Redesigning a minibinder against a Jeongeupia DUF3168 protein

The target is a DUF3168 domain-containing protein from Jeongeupia.

Target sequence: MIEEQIFTALAPLFEGRVYPLLAPQDTPRPNLVYQVISDTPNTVLAGRTNTHHLRLQLSIWTDDYLSGKQFAKQAIEALEQAGLRPVIQSIVDDLESATRLCRQIVDVSTWCLFKMESLPSGE

Starting binder sequence: SSSDLEEVERLLRSYRIYARLARKGMASKERKREYREFMRRRLEEAMSSLDPEVRREVRRELEEAEEEMQ

The predicted pose of the binder on its target:
């Protein structure tokens, strides 16, 4: 499951506060919410590969702007260390006016291995 | 109402993913409890405008995710 690789890479940085799609209300900062925007099997002329291309959106929530930048950098480094080969597509800074919370929105491409012994999650 | 159904489907997808992570020991007891309580409230709110038959199906799926998460 690709979500396992994402969670394993990022959870230590956020003390386990890593969530798919949305986080519980009042989750302490810093926390990370991720969304897999697309998951494309990499098929080449020679046939199947074990590699999938993923587009991820990471929302990194912090109480302060500069720590948000630091956590975004560290999140990318963590994905690199996990072998996910992140390529930054964009980073957008955001300040939610109602809560005054800082958010780094990181759009990143990654590549992951899909093992033959692992079955994809059913849908 | 179509927007409400899409929101419910997104919440359930999130919950199923998190439940699998938690079953594999990736979430602490505290994070699991917080997430479960949040998702129950959020799903009930999101599905309140849906037909009763759809709401029953959503509750069944919610219970399945909770059981998987332990």
């Amino acid at each position: 499951m690709i979500e396992e690789q994402i969670f394993t890479a990022l959870a230590p940085l956020f003390e386990g506060r890593v969530y798919p799609l949305l986080a519980p209300q009042d989750t302490p900062r810093p926390n990370l919410v991720y969304q897999v925007i697309s998951d494309t099997p990499n098929t080449v002329l020679a046939g199947r590969t074990n590699t999938h291309h993923l587009r991820l959106q990471l929302s990194i929530w912090t109480d302060d702007y500069l720590s948000g930048k630091q956590f975004a950098k560290q999140a990318i480094e963590a994905l690199e260390q996990a072998g996910l080969r992140p390529v930054i597509q964009s980073i957008v800074d955001d300040l939610e006016s109602a809560t005054r919370l800082c958010r780094q929105i990181v759009d990143v491409s990654t590549w992951c291995l899909f093992k033959m012994e692992s079955l994809p999650s059913g849908e | 109402s179509s927007s409400d159904l899409e929101e419910v489907e997104r919440l359930l997808r999130s919950y199923r993913i998190y439940a699998r992570l938690a079953r594999k020991g990736m979430a602490s007891k505290e994070r699991k409890r917080e997430y479960r309580e949040f998702m129950r409230r959020r799903l009930e709110e999101a599905m309140s405008s849906l037909d009763p038959e759809v709401r029953r199906e959503v509750r069944r799926e919610l219970e399945e995710a909770e059981e998987e998460m332990q």

All structures and outcomes here are computed rather than measured, with each effect drawn from a comparison of predicted interfaces.

Q: Is R16H in the binder expected to enhance or reduce affinity?

A: It is expected to do neither. Position 16 lies in helix 1, where neither arginine nor histidine keeps a steady contact with the target. The starting design remains the parent sequence, the running best on which each variant is built.

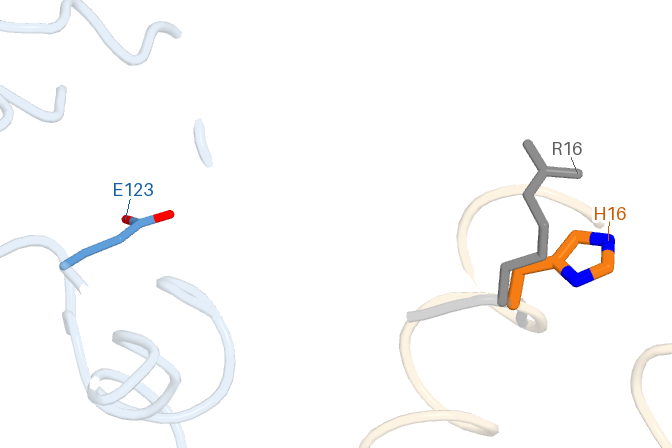
R16H near target Glu123, with the old side chain gray, the new one orange and the target blue. These views use one predicted model apiece and draw its polar contacts as dashes; some don't hold up in repeat predictions, and the text doesn't count them.

Q: Would the R31A variant bind better or worse than the parent sequence?

A: Worse, by prediction. Arg31 in binder helix 2 sits near target Arg17, another positive charge. Alanine removes that pairing and rests against Arg17, while binder Tyr18 gains a hydrogen bond to the backbone of target Gly16. These seemingly helpful changes do not explain the loss, and Arg31 stays.

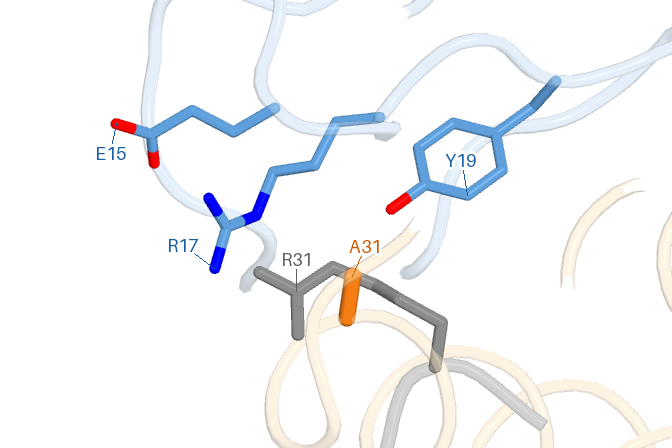
R31A with target Glu15, Arg17 and Tyr19.

Q: Is E7R/M26L/R42E likely to gain or lose affinity?

A: It is predicted to gain, and becomes the parent sequence. Binder position 7 in helix 1 makes no steady contact either way, and Leu26 in the loop covers target Glu4 and Phe7 as methionine does. In helix 2, Arg42 only grazes target Leu22, whereas Glu42 lies against target Pro24. Binder Arg31 also gains a hydrogen bond to the backbone of target Glu15. No single substitution can take the credit.

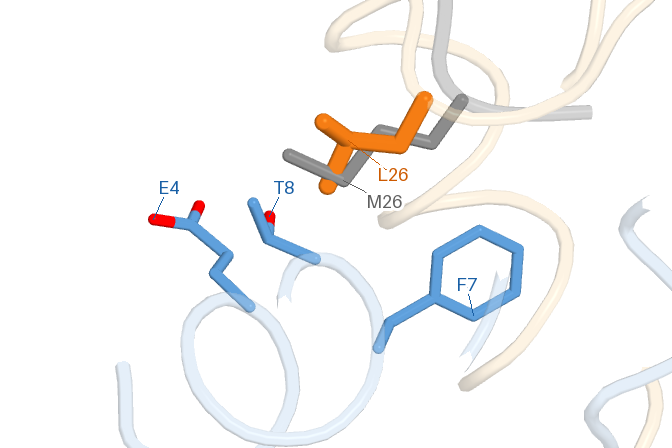
M26L with target Glu4, Phe7 and Thr8.

Q: What is the predicted effect of L11I on binding?

A: Positive. Both side chains reach from helix 1 to target Leu22. With isoleucine, binder Arg10 gains a hydrogen bond to the backbone of target Leu21, and binder Phe38 and Met39 pick up target Asp26 and Leu22, respectively. The different branching may adjust how the helices settle. Ile11 is carried forward.

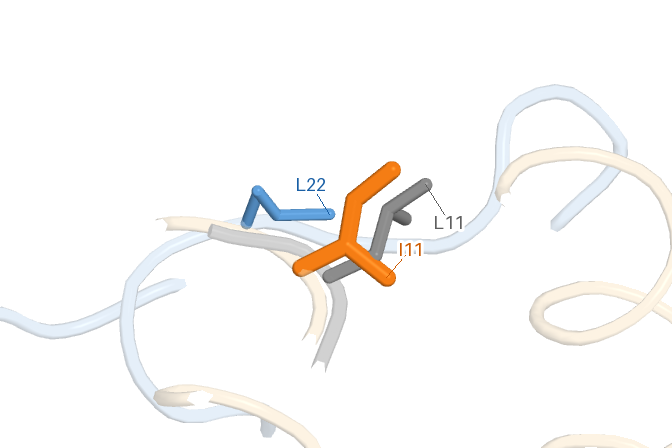
L11I beside target Leu22.

Q: Does predicted binding go down after R10K/I11V/L26Y/M39S?

A: Yes, it goes down. Binder Val11 and Tyr26 keep their predecessors' partners, but Lys10 lacks arginine's hydrogen bond to target Leu21. In helix 2, the short Ser39 gives up methionine's packing against target Leu22 and Pro24. Binder Ser14 and Arg31 lose hydrogen bonds too, so the cost may be shared. The parent sequence stands.

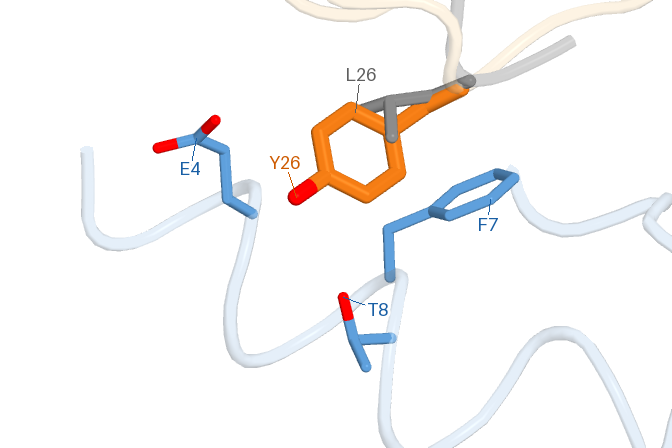
L26Y with target Glu4, Phe7 and Thr8.

Q: Should we expect S14T/Y18N/L26I/R41M to enhance or reduce affinity?

A: A large reduction is expected, so the variant is dropped. It has no reliable placement on the target, leaving only the old contacts to read. Binder Ser14 hydrogen-bonds to the backbone of target Pro20, binder Leu26 covers target Glu4 and Phe7, and binder Arg41 pairs with target Asp26. Tyr18 in binder helix 1 lies against target Tyr19 and Pro20, and losing that broad ring is one plausible cause.

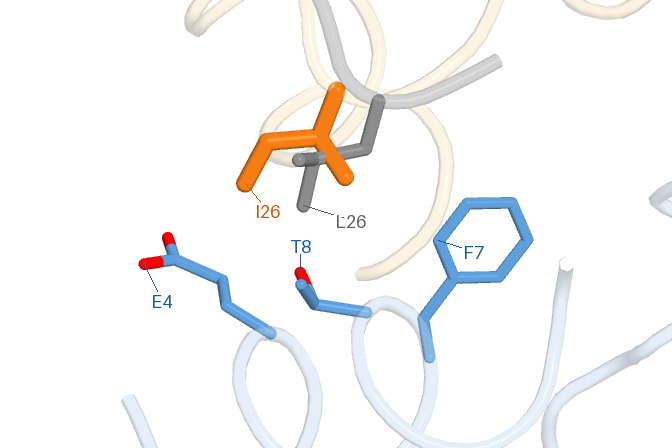
L26I with target Glu4, Phe7 and Thr8.

Q: Would I11L/S14A/R31Q/E34A bind better or worse than the parent sequence?

A: Worse in the prediction, and it is not kept. Binder Leu11 still meets target Leu22, and Ala14 keeps target Leu21 but loses serine's hydrogen bond. In helix 2, Gln31 bonds to the target backbone at Gly16 instead of Glu15, while Ala34 forfeits glutamate's salt bridge with target Arg17. This variant alone cannot separate those effects.

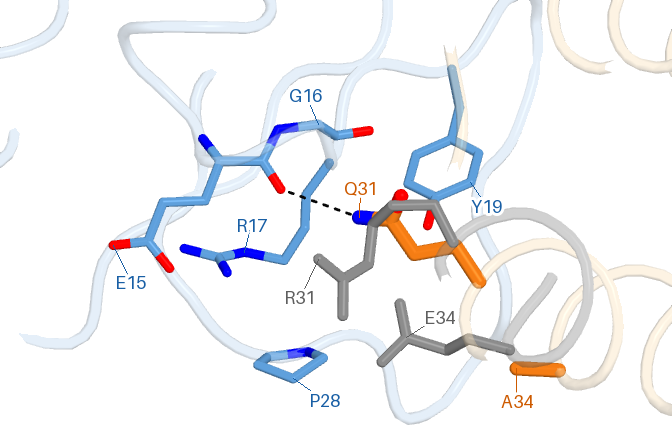
R31Q/E34A with target Glu15, Gly16 and Arg17.

Q: Is I11A/Y18E/L21V/E42D more likely to gain affinity or lose it?

A: It is predicted to lose a great deal, and is set aside. All four side chains shrink, and the binder shifts. Its Ala11 only skims target Leu22, Glu18 hardly reaches target Pro20, and Asp42 holds no contact. In helix 1, Val21 keeps target Glu3 but loses Glu4 and Phe7. Stripping away so much nonpolar surface probably loosens the fit.

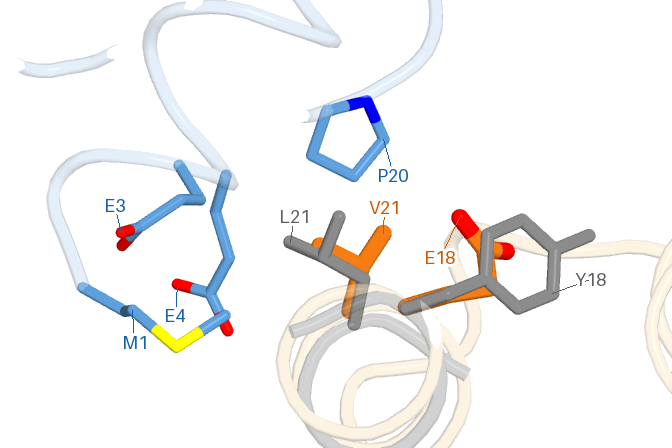
L21V/Y18E with target Met1, Glu3, Glu4 and Pro20, the old binder laid onto the new pose.

Q: What is the modelled effect of R10V/S14W/F38W on binding?

A: Strongly negative, with no dependable bound arrangement. In the parent sequence, which stays, Arg10 and Ser14 hydrogen-bond to the target backbone at Leu21 and Pro20, and Phe38 in helix 2 covers target Pro24, Asp26 and Thr27. Valine's side chain cannot form a hydrogen bond, and tryptophan may be too bulky, especially in serine's place.

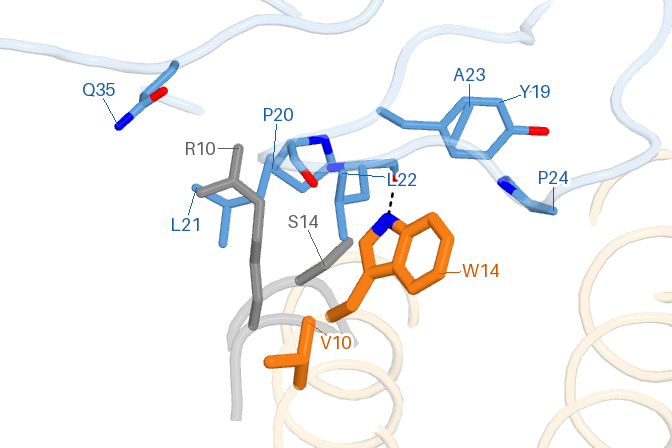
S14W/R10V with target residues Tyr19 through Pro24.

Q: After I11L/S14A/E42S/L62Q, does computed binding go down?

A: No, it goes up, making this the parent sequence. Binder Leu11 retains target Leu22, and Ala14 trades a hydrogen bond for nonpolar contact with both target Leu21 and Leu22. Binder Ser42 gives up faint contacts with target Pro24 and Gln25, and position 62 in helix 3 stays off the interface.

I11L/S14A also appears in the earlier losing variant with R31Q/E34A, so the accompanying substitutions make the difference. Keeping binder Arg31 may matter, though E42S/L62Q could contribute. The salt bridge from binder Glu34 disappears in both variants, so it seems dispensable.

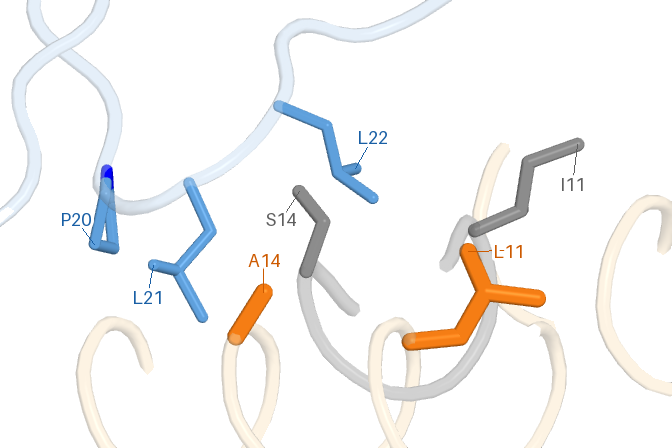
S14A/I11L with target Pro20, Leu21 and Leu22.

Q: Is L5I expected to raise or lower affinity?

A: Neither is expected. Binder position 5, early in helix 1, has no lasting target contact with either side chain, and the parent sequence keeps leucine.

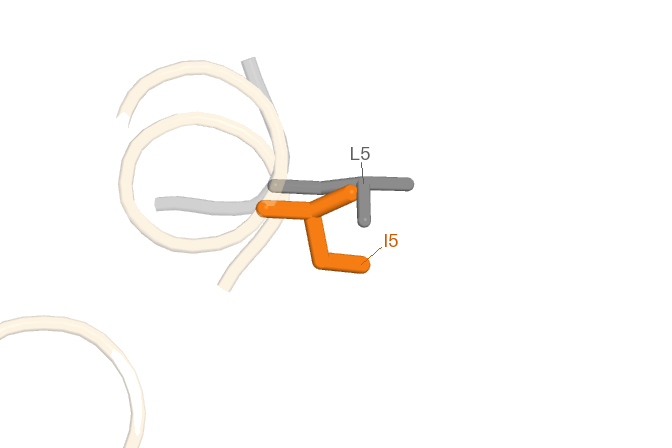
L5I, with no target residue close enough to draw.

Q: Would R13S/I17L/L26M bind better or worse than the parent sequence?

A: Worse, as modelled, so it is left behind. In helix 1, Arg13 lies along target Leu21, which serine scarcely reaches. Binder Leu17 adds contact with that leucine while keeping target Glu3 and Pro20, and Met26 retains target Glu4 and Phe7. Losing arginine's long hydrocarbon stem may contribute, as may binder Tyr18 parting from target Pro20.

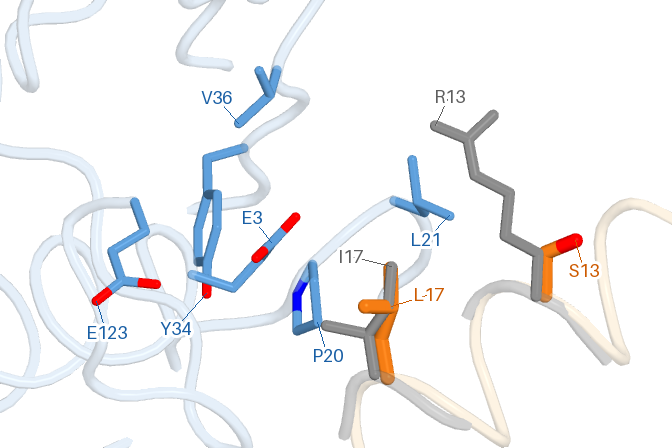
I17L/R13S with target Glu3, Pro20 and Leu21.

Q: Is R13I/A14G/L26G likely to gain or lose affinity?

A: It is expected to lose heavily, and is discarded. Binder Ile13 still meets target Leu21, but Gly14 only brushes target Pro20 and Leu21, and Gly26 lets go of target Glu4 and Phe7. Glycine offers no side chain for packing and makes the backbone more flexible, both plausible costs here.

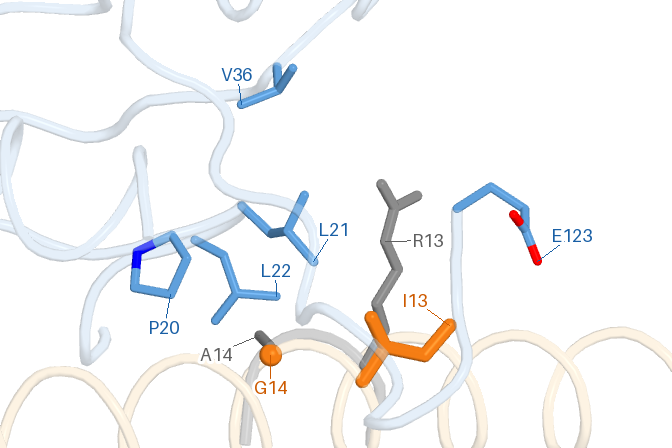
A14G/R13I with target Pro20, Leu21 and Leu22.

Q: What effect is S28K predicted to have on binding?

A: Neutral. Ser28 in the binder's loop has no steady partner, and lysine only grazes target Glu15. The opposite charges form no salt bridge, and the parent sequence is unchanged.

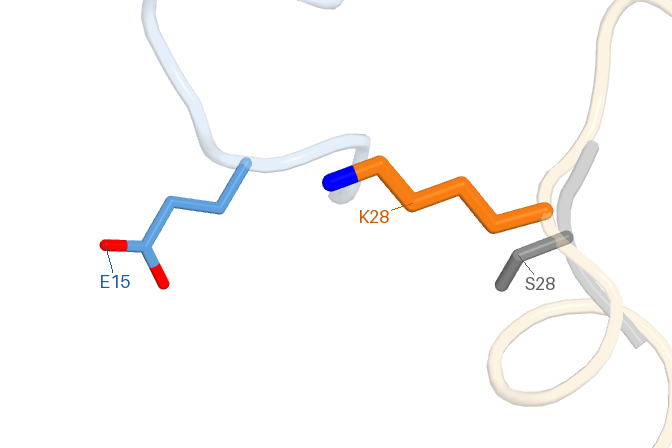
S28K near target Glu15.

Q: Does A14L/Y35P/F38Y bring predicted binding down?

A: Yes, sharply, and the variant cannot be placed on the target with any certainty. In the parent sequence, which is retained, Ala14 nestles against target Leu21 and Leu22. From binder helix 2, Tyr35 meets target Tyr19 and Pro24, and Phe38 spans target Leu22 through Gln25. Proline removes one of those rings and probably disrupts the helix, while leucine may crowd position 14. The effect of the added hydroxyl at 38 cannot be separated out.

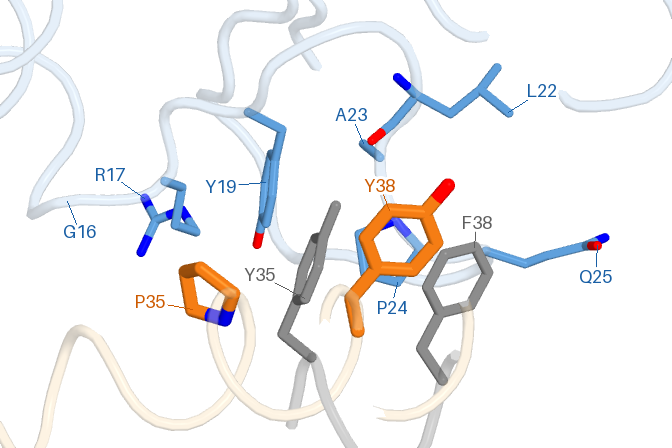
F38Y/Y35P with target Tyr19 and Leu22 through Gln25.

Q: Is R31N expected to enhance or reduce affinity?

A: It is expected to reduce it. Asparagine replaces arginine's contact with target Arg17 with a hydrogen bond to the backbone of target Gly16. As with alanine, removing the like-charge pairing fails to pay off. Arginine's length or charge may help in ways these contacts do not reveal, and it stays.

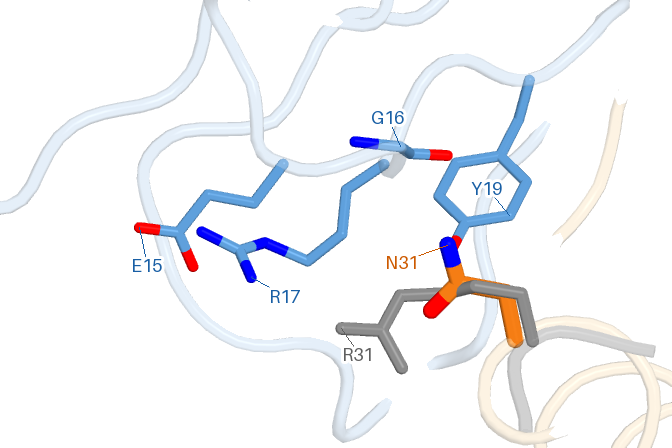
R31N with target Glu15, Gly16, Arg17 and Tyr19.

Q: Would R16A/Y18F/Y35R/F38M bind better or worse than the parent sequence?

A: Far worse, by prediction, with no trustworthy complex to inspect. Binder position 16 has no steady contact to lose, but the other substitutions alter the aromatic residues lining the target from Tyr19 to Gln25. Position 18 loses its hydroxyl, 35 swaps a ring for a positive charge, and 38 swaps a ring for a flexible chain. Losing both helix 2 rings is a plausible cause, though neither change is isolated. The parent sequence holds.

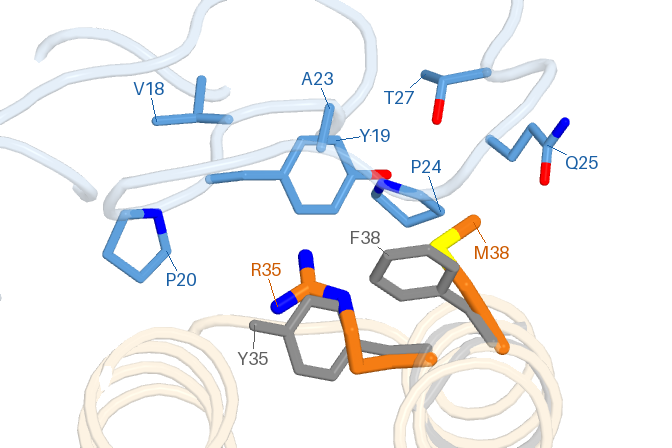
F38M/Y35R with target Tyr19, Ala23, Pro24 and Gln25, the variant laid onto the earlier design's pose.

Q: Is R10I/R20F/L26F likely to gain or lose affinity?

A: It is predicted to lose, and is not adopted. In binder helix 1, Phe20 keeps arginine's contact with target Met1 and adds target Glu4, while Phe26 in the loop has the same partners as leucine. Binder Ile10, however, loses the hydrogen bond to target Leu21 and only skims target Leu22. That may outweigh the added packing, which would fit the losses of the variants carrying lysine or valine there.

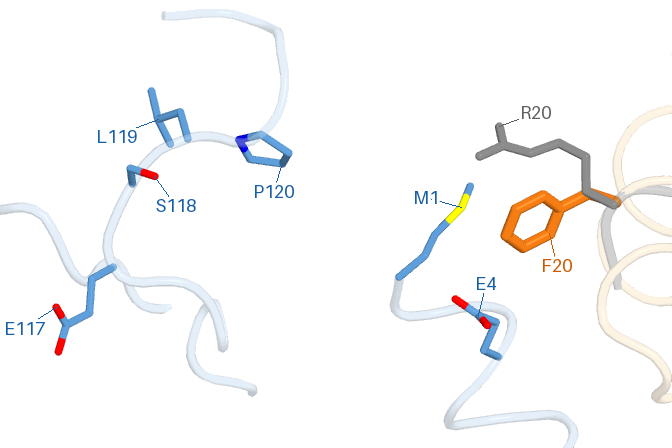
R20F with target Met1 and Glu4.

Q: What is the computed effect of A14L/R20Q/Y35M on binding?

A: Strongly negative, so the parent sequence remains. Binder Leu14 meets target Pro20 and Leu21 but no longer Leu22, binder Gln20 hardly reaches target Met1, and binder Met35 keeps target Tyr19 while losing Pro24. Nearby, binder Leu11 and Tyr18 part from target Leu22 and Pro20, respectively. The larger residue at 14 may be propping helix 1 away from the target, and the missing ring at 35 could add to the cost.

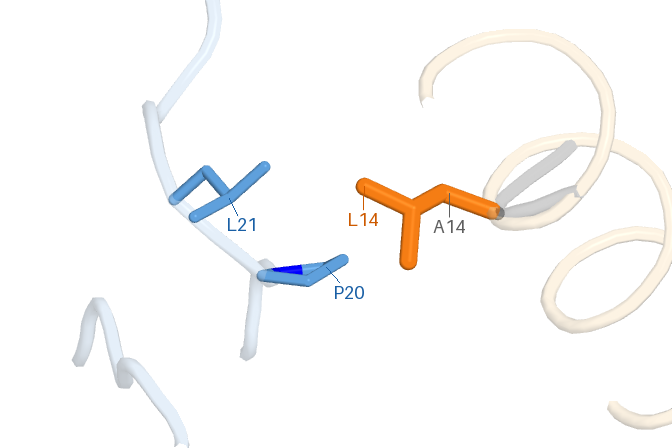
A14L with target Pro20 and Leu21, the old binder laid onto the new pose.

The best design overall is the one produced by I11L/S14A/E42S/L62Q. It differs from the start by E7R/S14A/M26L/R42S/L62Q, with position 11 back at leucine. It is predicted to bind far better than the starting design, and its interface is modelled with confidence.

Final binder sequence: SSSDLERVERLLRAYRIYARLARKGLASKERKREYREFMRRSLEEAMSSLDPEVRREVRREQEEAEEEMQ

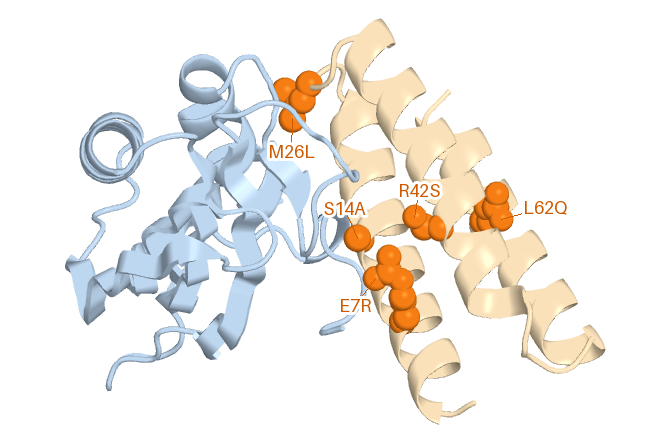
The final complex, with the target pale blue, the binder pale orange and the side chains that differ from the start as orange spheres.

The predictions favor a binder that covers the target's largely nonpolar stretch from Tyr19 to Pro24 with two helices. On binder helix 1, that means Arg10 hydrogen-bonding to the backbone of target Leu21, Arg13 lying along the same residue, and leucine or isoleucine at 11 against target Leu22. Binder position 14 appears to need a small side chain, alanine or serine. The binder's aromatic residues cover much of the rest, with Tyr18 on target Tyr19 and Pro20, Tyr35 on target Tyr19 and Pro24, and Phe38 across target Leu22 to Gln25.

Near the target's N terminus, the favored design sets its nonpolar Ile17, Leu21 and Leu26 against the patch formed by target Glu3, Glu4 and Phe7. Binder Arg20 rests on target Met1, and binder Lys24 forms a salt bridge with target Glu4. The predictions also favor keeping binder Arg31 despite its positive neighbor, target Arg17, since alanine and asparagine each do worse as single substitutions.

The changes to avoid are bulk or glycine at binder position 14, loss of the aromatic rings, proline within helix 2, and replacement of Arg10, although each of these warnings rests on variants with several substitutions. The single changes at binder positions 5, 16 and 28, which have little or no target contact, leave predicted binding about where it is.